# Mutating a minibinder against endoribonuclease YbeY

The target was endoribonuclease YbeY from a Chloroflexota bacterium.

Target sequence: MKKNINVVIQNTVQSPLKKVEIFELLNKLMTHLKIDGISINIIFTSDEELKLLNLNYRNKDQVTDILTFPVANNNFINQDVKSDDVIAGDIYIAVNHSFVRSKDKKISHELELKHLIVHGVLHLLNYSHDNDDDQLLIIEETILGINIHN

Starting minibinder: MLTLREQYEISKEQYDQAIKAYKKIKKSPDPDSKEGKEALKKLAAEMIALKRKIVMLESKLNQ

Predicted complex (target, then binder):
Amino acid sequence: MKKNINVVIQNTVQSPLKKVEIFELLNKLMTHLKIDGISINIIFTSDEELKLLNLNYRNKDQVTDILTFPVANNNFINQDVKSDDVIAGDIYIAVNHSFVRSKDKKISHELELKHLIVHGVLHLLNYSHDNDDDQLLIIEETILGINIHN
Amino acid sequence: MLTLREQYEISKEQYDQAIKAYKKIKKSPDPDSKEGKEALKKLAAEMIALKRKIVMLESKLNQ
């Protein structure tokens, strides 16, 4: 099976991205990173739910319209069952706020959401822990295109 | 033993109750007390865990 990542998507707020677009994007990213065998959840949600969760995390290193919650121990195997892959964590994206940001950046809403998804996955993989901010930006531009960071 | 549907409905109710409890603490006279901050942190962690469970159950139920 050529599936590098398993993605579970919840549309608490409906996203304009189709599931297949998200899978194609993230398989491209995982192939580039030479990583496979992980699973993530993507939750497209409201500004209100994101603000509520953000106030308790005090995470100043995250993009304001996205939150990531890594699973603390990826060796939790107590799952015994029907679990396809080890979950790396959850990515919450504020759909309506991302639309506002896409207008400010003069890009499509879909492209802004793709950027947030790639950014969130890289964050879950710890690309923002140390002095590799330049590497994160290069990867994002490689996967999405040169003008994403205007 | 609970069915997937029953687990999903219970988890959604627990999530809704956690939101209500969170909002109640935020509106209390001293939400920034040591006790208030700890309760909010605990509720936020609970909400994240419940949502993760809800998302996985919803995915299985839609298959």

All structures and binding effects described here came from computational prediction, not from experiments.

## Step 1

Y22L + L40M + K51R left predicted binding essentially unchanged, so the starting design remained the incumbent, the best design so far. On the binder's first helix, Leu22 still lay against target Leu52 but lacked tyrosine's hydrogen bond to its backbone. On the second, Arg51 kept the salt bridge to target Glu49, moved its hydrogen bond from Thr12 to Gln10 and reached Ile43, while Met40 stayed peripheral. Gains and losses may have cancelled.

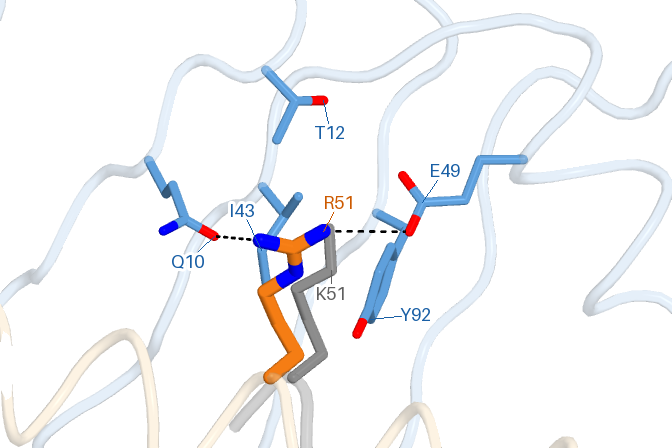
K51R with target Gln10, Thr12, Ile43, Glu49 and Tyr92, showing the old side chain in gray, the new in orange and target residues in blue. Only one of the repeated predictions is pictured each time, with dashes for its possible hydrogen bonds; the discussion ignores those that don't recur across predictions.

## Step 2

Y15F + I48W was predicted to be very harmful and was dropped. No reliable complex emerged, so only the old contacts offered clues. Phenylalanine lacked the hydroxyl through which binder Tyr15 had bonded to target Glu49, and tryptophan may have been too large for the place of binder Ile48 against target Leu53 and Phe69.

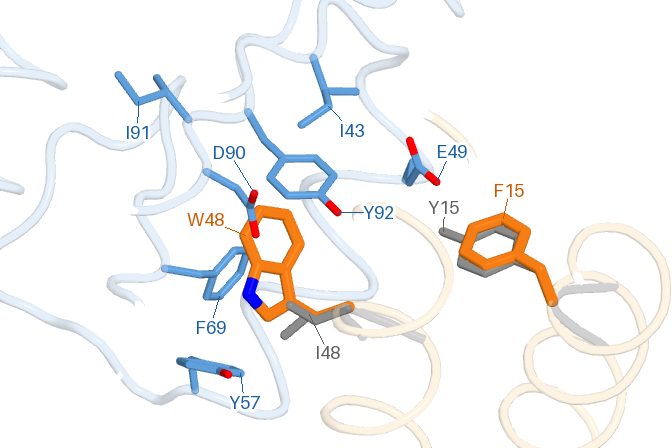
Y15F and I48W, overlaid on the earlier pose, with target Glu49, Phe69 and neighbors.

## Step 3

A44K + V55I sharply reduced predicted binding and was discarded, the binder's position becoming uncertain. Binder Ala44 had rested against target Asn56, and Val55 against target Val8, Gln10, Asn41 and Ile43. Both mutations added bulk at contact sites, and lysine added charge, but their effects could not be separated.

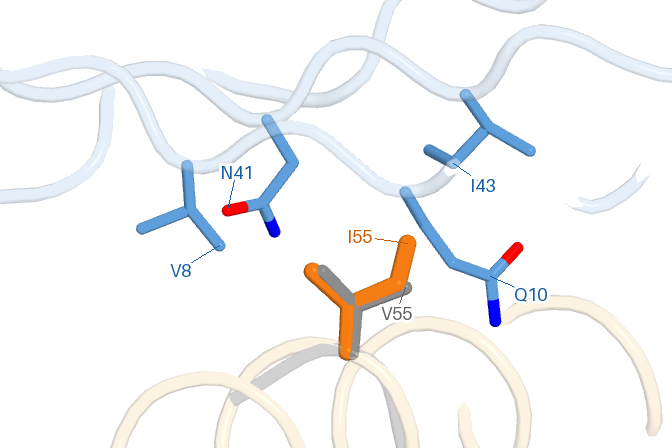
V55I, overlaid on the earlier pose, with target Val8, Gln10, Asn41 and Ile43.

## Step 4

With Y22F + R52S + M56N, the predicted effect was strongly negative, and the incumbent stayed. The model found no convincing placement. Binder Arg52 had formed a salt bridge with target Asp90, bonded to the Phe69 backbone and touched Val71; short, neutral serine probably could not replace it. Binder Phe22 also gave up a hydroxyl, while Met56 had made no lasting contact.

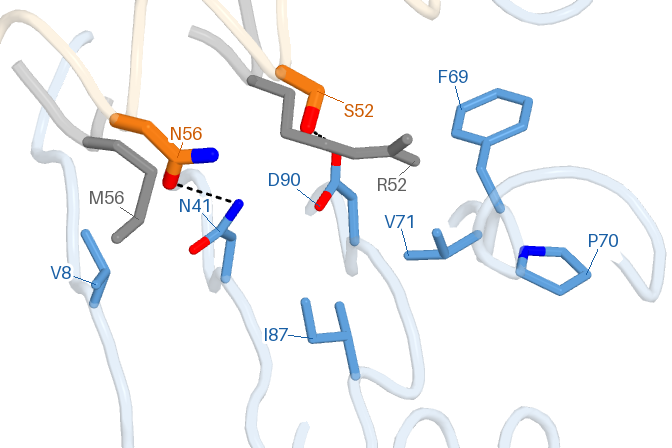
R52S and M56N with target Phe69, Val71, Asp90 and neighbors.

## Step 5

L40M + E58K badly underperformed in silico and was rejected, with no dependable binding mode. Binder Leu40 had only grazed target Asn56, and binder Glu58 target Gln10, so the contacts explained little. Since L40M had been tolerated in step 1, the charge reversal at position 58 was the likelier cause.

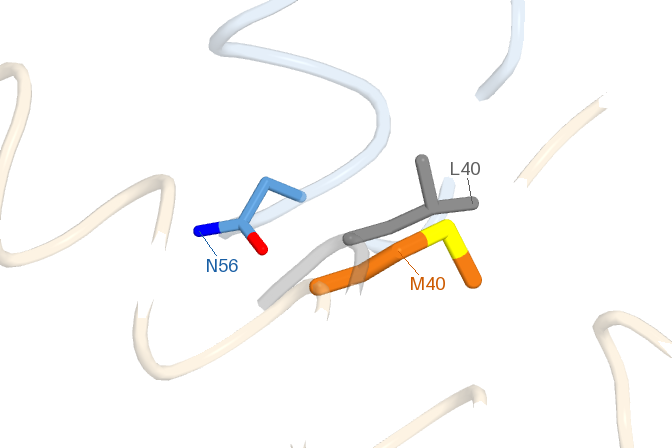
L40M beside target Asn56.

## Step 6

Under Y15W + K41R + M56R, the modelled interface deteriorated severely, and the variant was set aside without a credible pose. Binder Lys41 had merely brushed target Asn56, and binder Met56 had no regular partner. The clearest suspect was the loss of binder Tyr15, whose hydrogen bond to target Glu49 a differently shaped tryptophan might not reproduce.

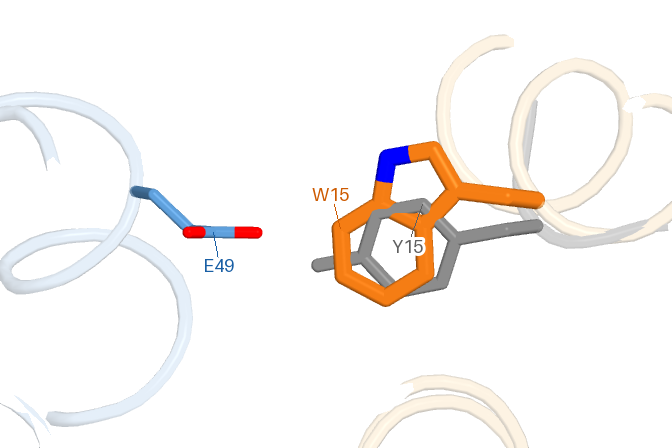
Y15W, overlaid on the earlier pose, with target Glu49.

## Step 7

K26M + R52D cut predicted binding drastically and was not kept. The complex could not be modelled reliably. Binder Lys26 had only skimmed target Leu55, whereas aspartate at binder position 52 put a negative charge where arginine had paired with target Asp90, plausibly turning attraction into repulsion.

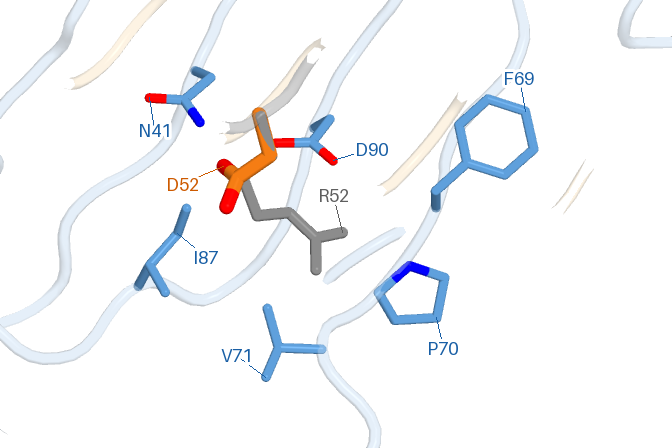
R52D, overlaid on the earlier pose, with target Phe69, Val71, Asp90 and neighbors.

## Step 8

The predicted effect of A44W + I48L was heavily negative, leaving the incumbent in place and the variant's pose unresolved. Tryptophan may have crowded target Asn56, where the binder's small Ala44 had sat. Leucine preserved the hydrophobicity of binder Ile48 but branched differently, which could have altered the fit against target Leu53 and Phe69.

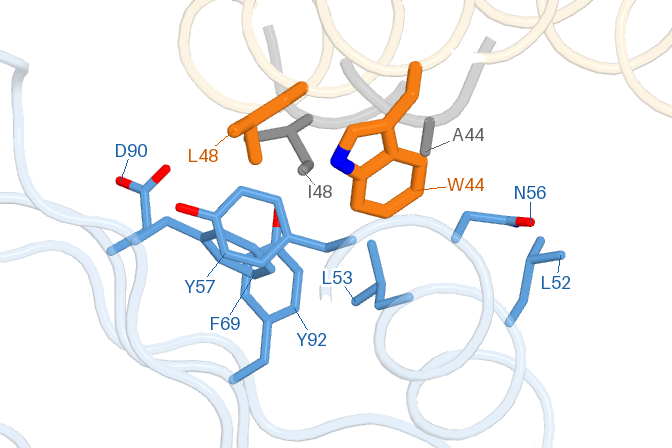
A44W and I48L with target Leu53, Asn56, Phe69 and neighbors.

## Step 9

M56F + E58Y was predicted to be highly harmful and went no further. No trustworthy complex was obtained. Both aromatic rings entered near the end of the binder's second helix, where Met56 had no persistent contact and Glu58 only a faint one with target Gln10. The old contacts did not explain the loss.

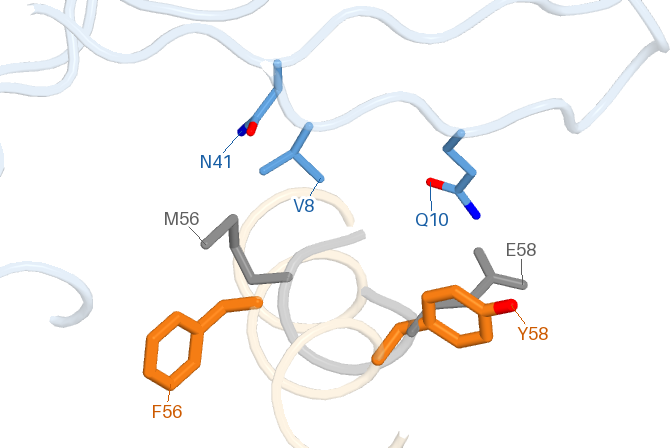
M56F and E58Y with target Val8, Gln10 and Asn41.

## Step 10

K26N + V55I improved predicted binding and became the incumbent. Binder Ile55 met the same target strand residues as valine had, Val8, Gln10, Asn41 and Ile43, and its extra carbon may have filled that surface better. Binder Asn26 had no consistent partner, while binder Lys23 gained a salt bridge to target Glu48. Neither mutation could be credited alone, but the result pointed to A44K as the problem in step 3.

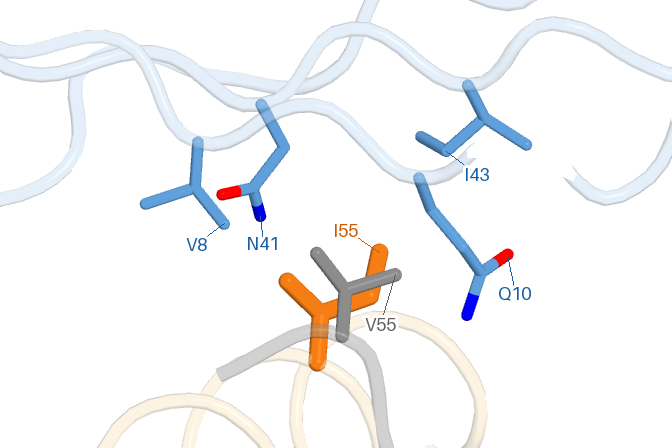
V55I with target Val8, Gln10, Asn41 and Ile43.

## Step 11

Y22L + K23R + P31A outperformed the incumbent in silico and replaced it. Binder Arg23 kept the salt bridge to target Glu48 and also lay against Leu52, offering both charge and nonpolar surface. Binder Leu22 retained contact with target Leu52 but lost the backbone hydrogen bond and the Leu55 contact. Ala31, in the binder's loop, lightly touched target Arg58. Arginine's added contact may have helped, although binder Met47 and Arg52 lost contact with target Leu52 and Ile87, respectively.

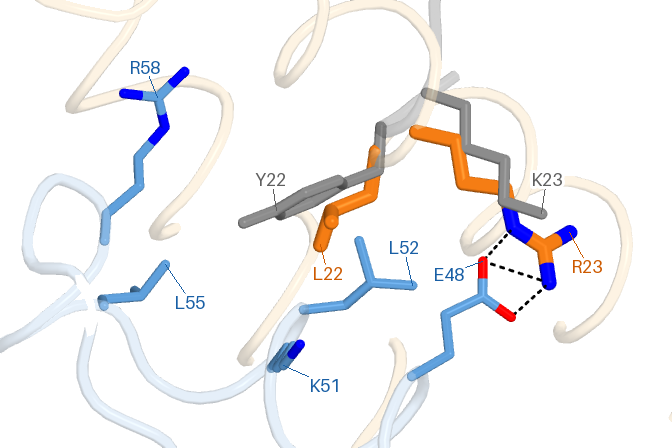
Y22L and K23R with target Glu48, Leu52, Leu55 and neighbors.

## Step 12

With L22E + R52P, predicted binding fell steeply, and both mutations were abandoned. The binder had no well-defined placement. Glutamate brought a charge beside the target's hydrophobic Leu52. Proline removed binder Arg52's salt bridge to target Asp90 and probably distorted the second helix too, since it cannot donate a backbone hydrogen bond.

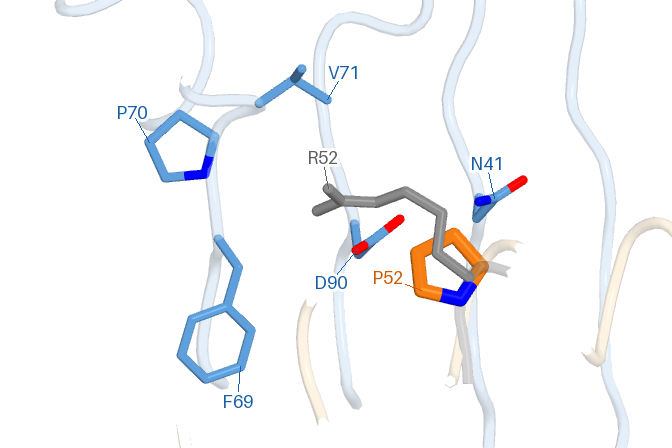
R52P, overlaid on the earlier pose, with target Phe69, Val71, Asp90 and neighbors.

## Step 13

Q14R + L40M was predicted to be helpful and was carried forward as the incumbent. Neither glutamine nor arginine at binder position 14 engaged the target consistently. Binder Met40 just reached target Leu55, whereas leucine had brushed both Leu55 and Arg58. These contacts did not account for the gain.

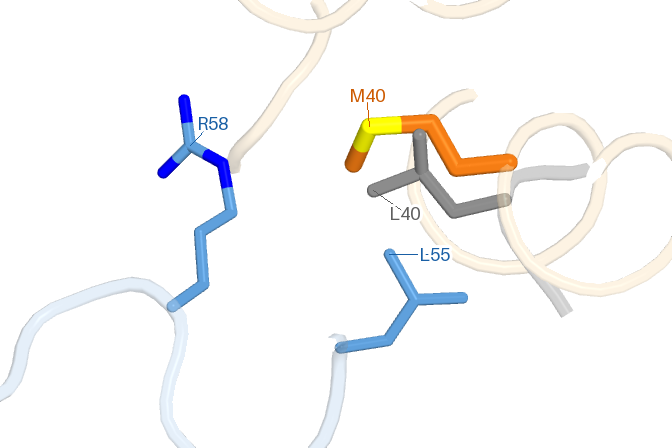
L40M with target Leu55 and Arg58.

## Step 14

Y15W + L22K made the modelled interface deteriorate markedly and was rejected. The binder settled differently: Trp15 lost the hydrogen bond to target Glu49, and Lys22 left target Leu52 to graze Asn56. Binder Ile19 and Asn26 also parted from Leu52, and binder Arg23 from target Glu48. New contacts from the second helix to target Asn56 and Tyr57 apparently could not make up for the first helix's losses.

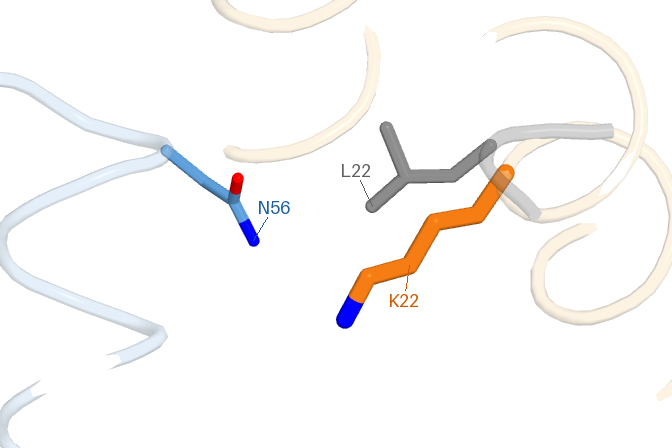
L22K beside target Asn56, with the old binder overlaid on the new pose.

## Step 15

I19Y + A44N underperformed by a wide margin in silico and was dropped, yielding no reliable pose. Binder Ile19 had nestled against target Leu52, where a larger aromatic ring may not have fitted. Asparagine put a polar group where binder Ala44 had lightly met target Leu53 and Leu55. Either could have contributed.

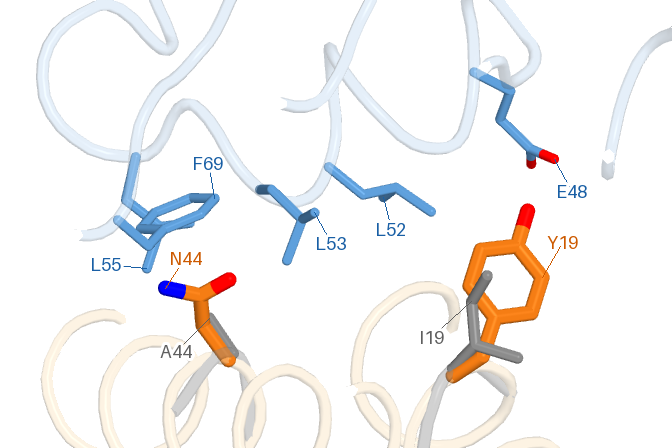
I19Y and A44N, overlaid on the earlier pose, with target Leu52, Leu53, Leu55 and neighbors.

## Step 16

R23L + K51R greatly reduced predicted binding, so the incumbent held. Binder Leu23 touched target Leu52 but could not form the salt bridge to Glu48. Binder Arg51 preserved the bonds to target Gln10 and Glu49. As the binder moved, its Ile19 and Asn26 lost target Leu52, and its Asp32 lost a salt bridge to target Arg58. Because K51R had been tolerated in step 1, removing the charge at position 23 seemed the likelier cause.

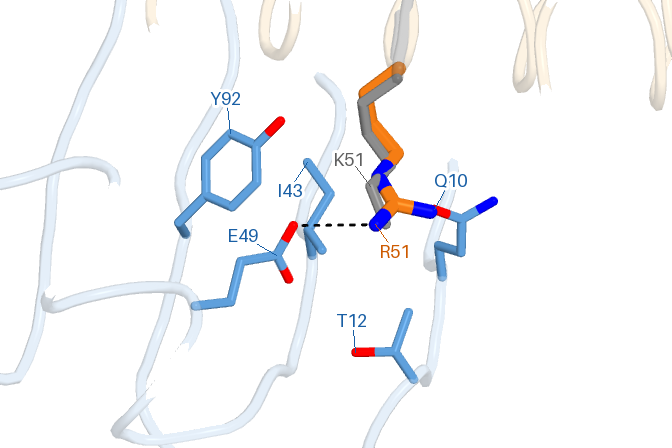
K51R with target Gln10, Glu49, Tyr92 and neighbors.

## Step 17

For R52K + I55M + E58Q, the predicted effect was severely negative, and none was retained. The binding mode became uncertain. Lysine kept the charge of binder Arg52 but lacked the branched tip that could bond to both target Asp90 and the Phe69 backbone. Flexible methionine may have fitted the target's strands less well than binder Ile55, and glutamine neutralized binder Glu58 near target Gln10.

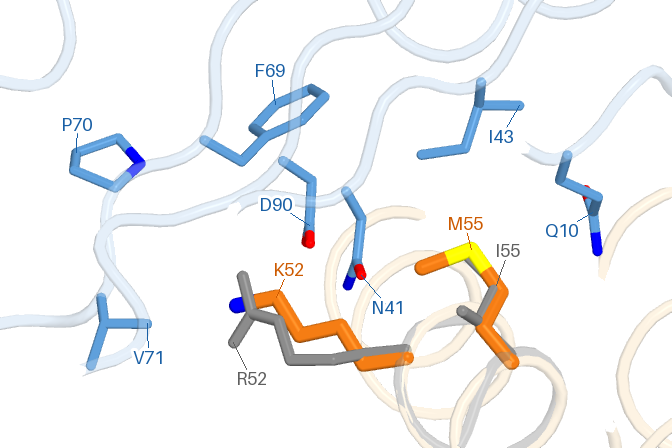
R52K and I55M, overlaid on the earlier pose, with target Gln10, Ile43, Phe69, Asp90 and neighbors.

## Step 18

L22A + A44Q was predicted to be harmless but no better, and was not adopted. Binder Ala22 kept only slight contact with target Leu52. Binder Gln44 hydrogen-bonded to the backbone of target Leu52 and Asn54 and lay along Leu53 and Leu55, perhaps offsetting that loss. Position 44 could therefore hold a larger side chain, at least in this combination.

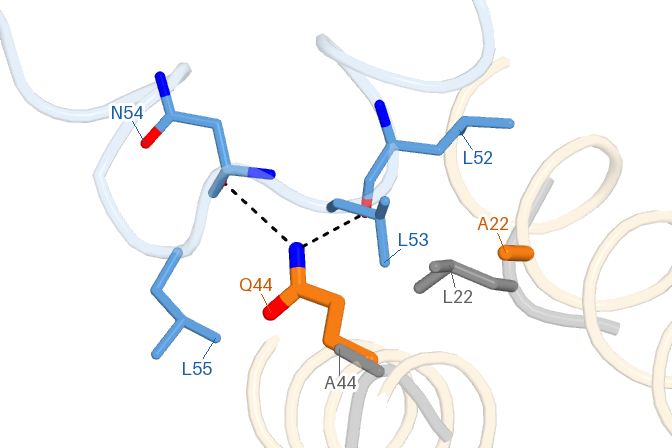
L22A and A44Q with target Leu52, Leu53, Asn54 and Leu55.

## Step 19

M40E + I48Y was predicted to be very harmful and was discarded, with no credible complex. Glutamate introduced a charge where binder Met40 had skimmed target Leu55. Tyrosine, like tryptophan earlier, may have been too bulky to replace binder Ile48 against target Leu53 and Phe69.

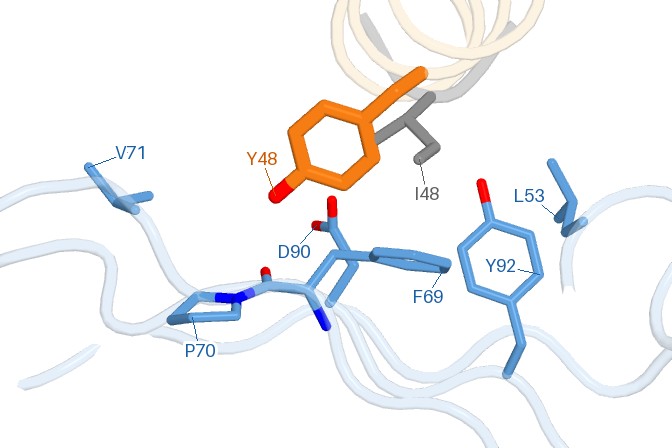
I48Y, overlaid on the earlier pose, with target Leu53, Phe69 and neighbors.

## The final design

The best design was the incumbent from step 13, carrying Q14R + Y22L + K23R + K26N + P31A + L40M + V55I. It far outperformed the starting design in silico, and its interface was modelled with confidence.

Final sequence: MLTLREQYEISKERYDQAIKALRKINKSPDADSKEGKEAMKKLAAEMIALKRKIIMLESKLNQ

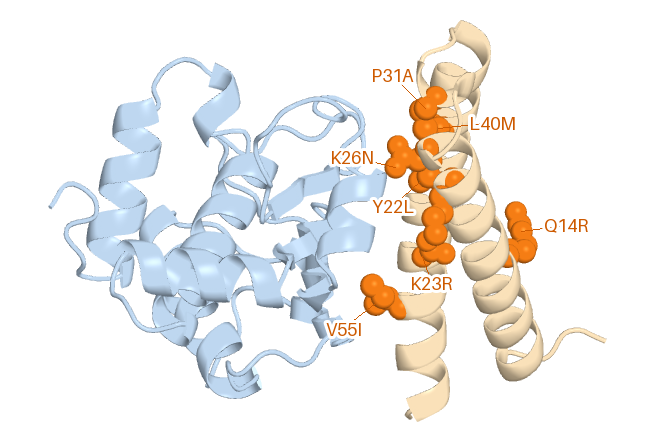
The final complex, with the target in pale blue, the binder in pale orange and side chains that differ from the start as orange spheres.

## What the predictions favored

Because mutations always came in groups, preferences at single positions remained inferences.

The predictions favored binder side chains that complemented the target's acidic residues: Arg52 for Asp90 and the Phe69 backbone, a positive charge at 23 for Glu48, and Lys51 and Tyr15 for Glu49. At the edge, binder Asn26 and Asp32 engaged target Arg58 in the final model.

The nonpolar contacts favored medium-sized aliphatic side chains: binder Ile19 and Leu22 on target Leu52, Met47 on Leu53, Ile48 on Leu53 and Phe69, and Ile55 on Val8, Gln10, Asn41 and Ile43. There was some latitude, since the binder tolerated Arg51 in one setting and Ala22 together with Gln44.

The changes to avoid were those seen only in much poorer models: any tested replacement of binder Tyr15, Ile48 or Arg52, a charge at 22, tyrosine at 19, leucine at 23, and lysine, tryptophan or asparagine at 44. Binder Met56 and Glu58 also appeared best left alone, although their sparse contacts did not show why.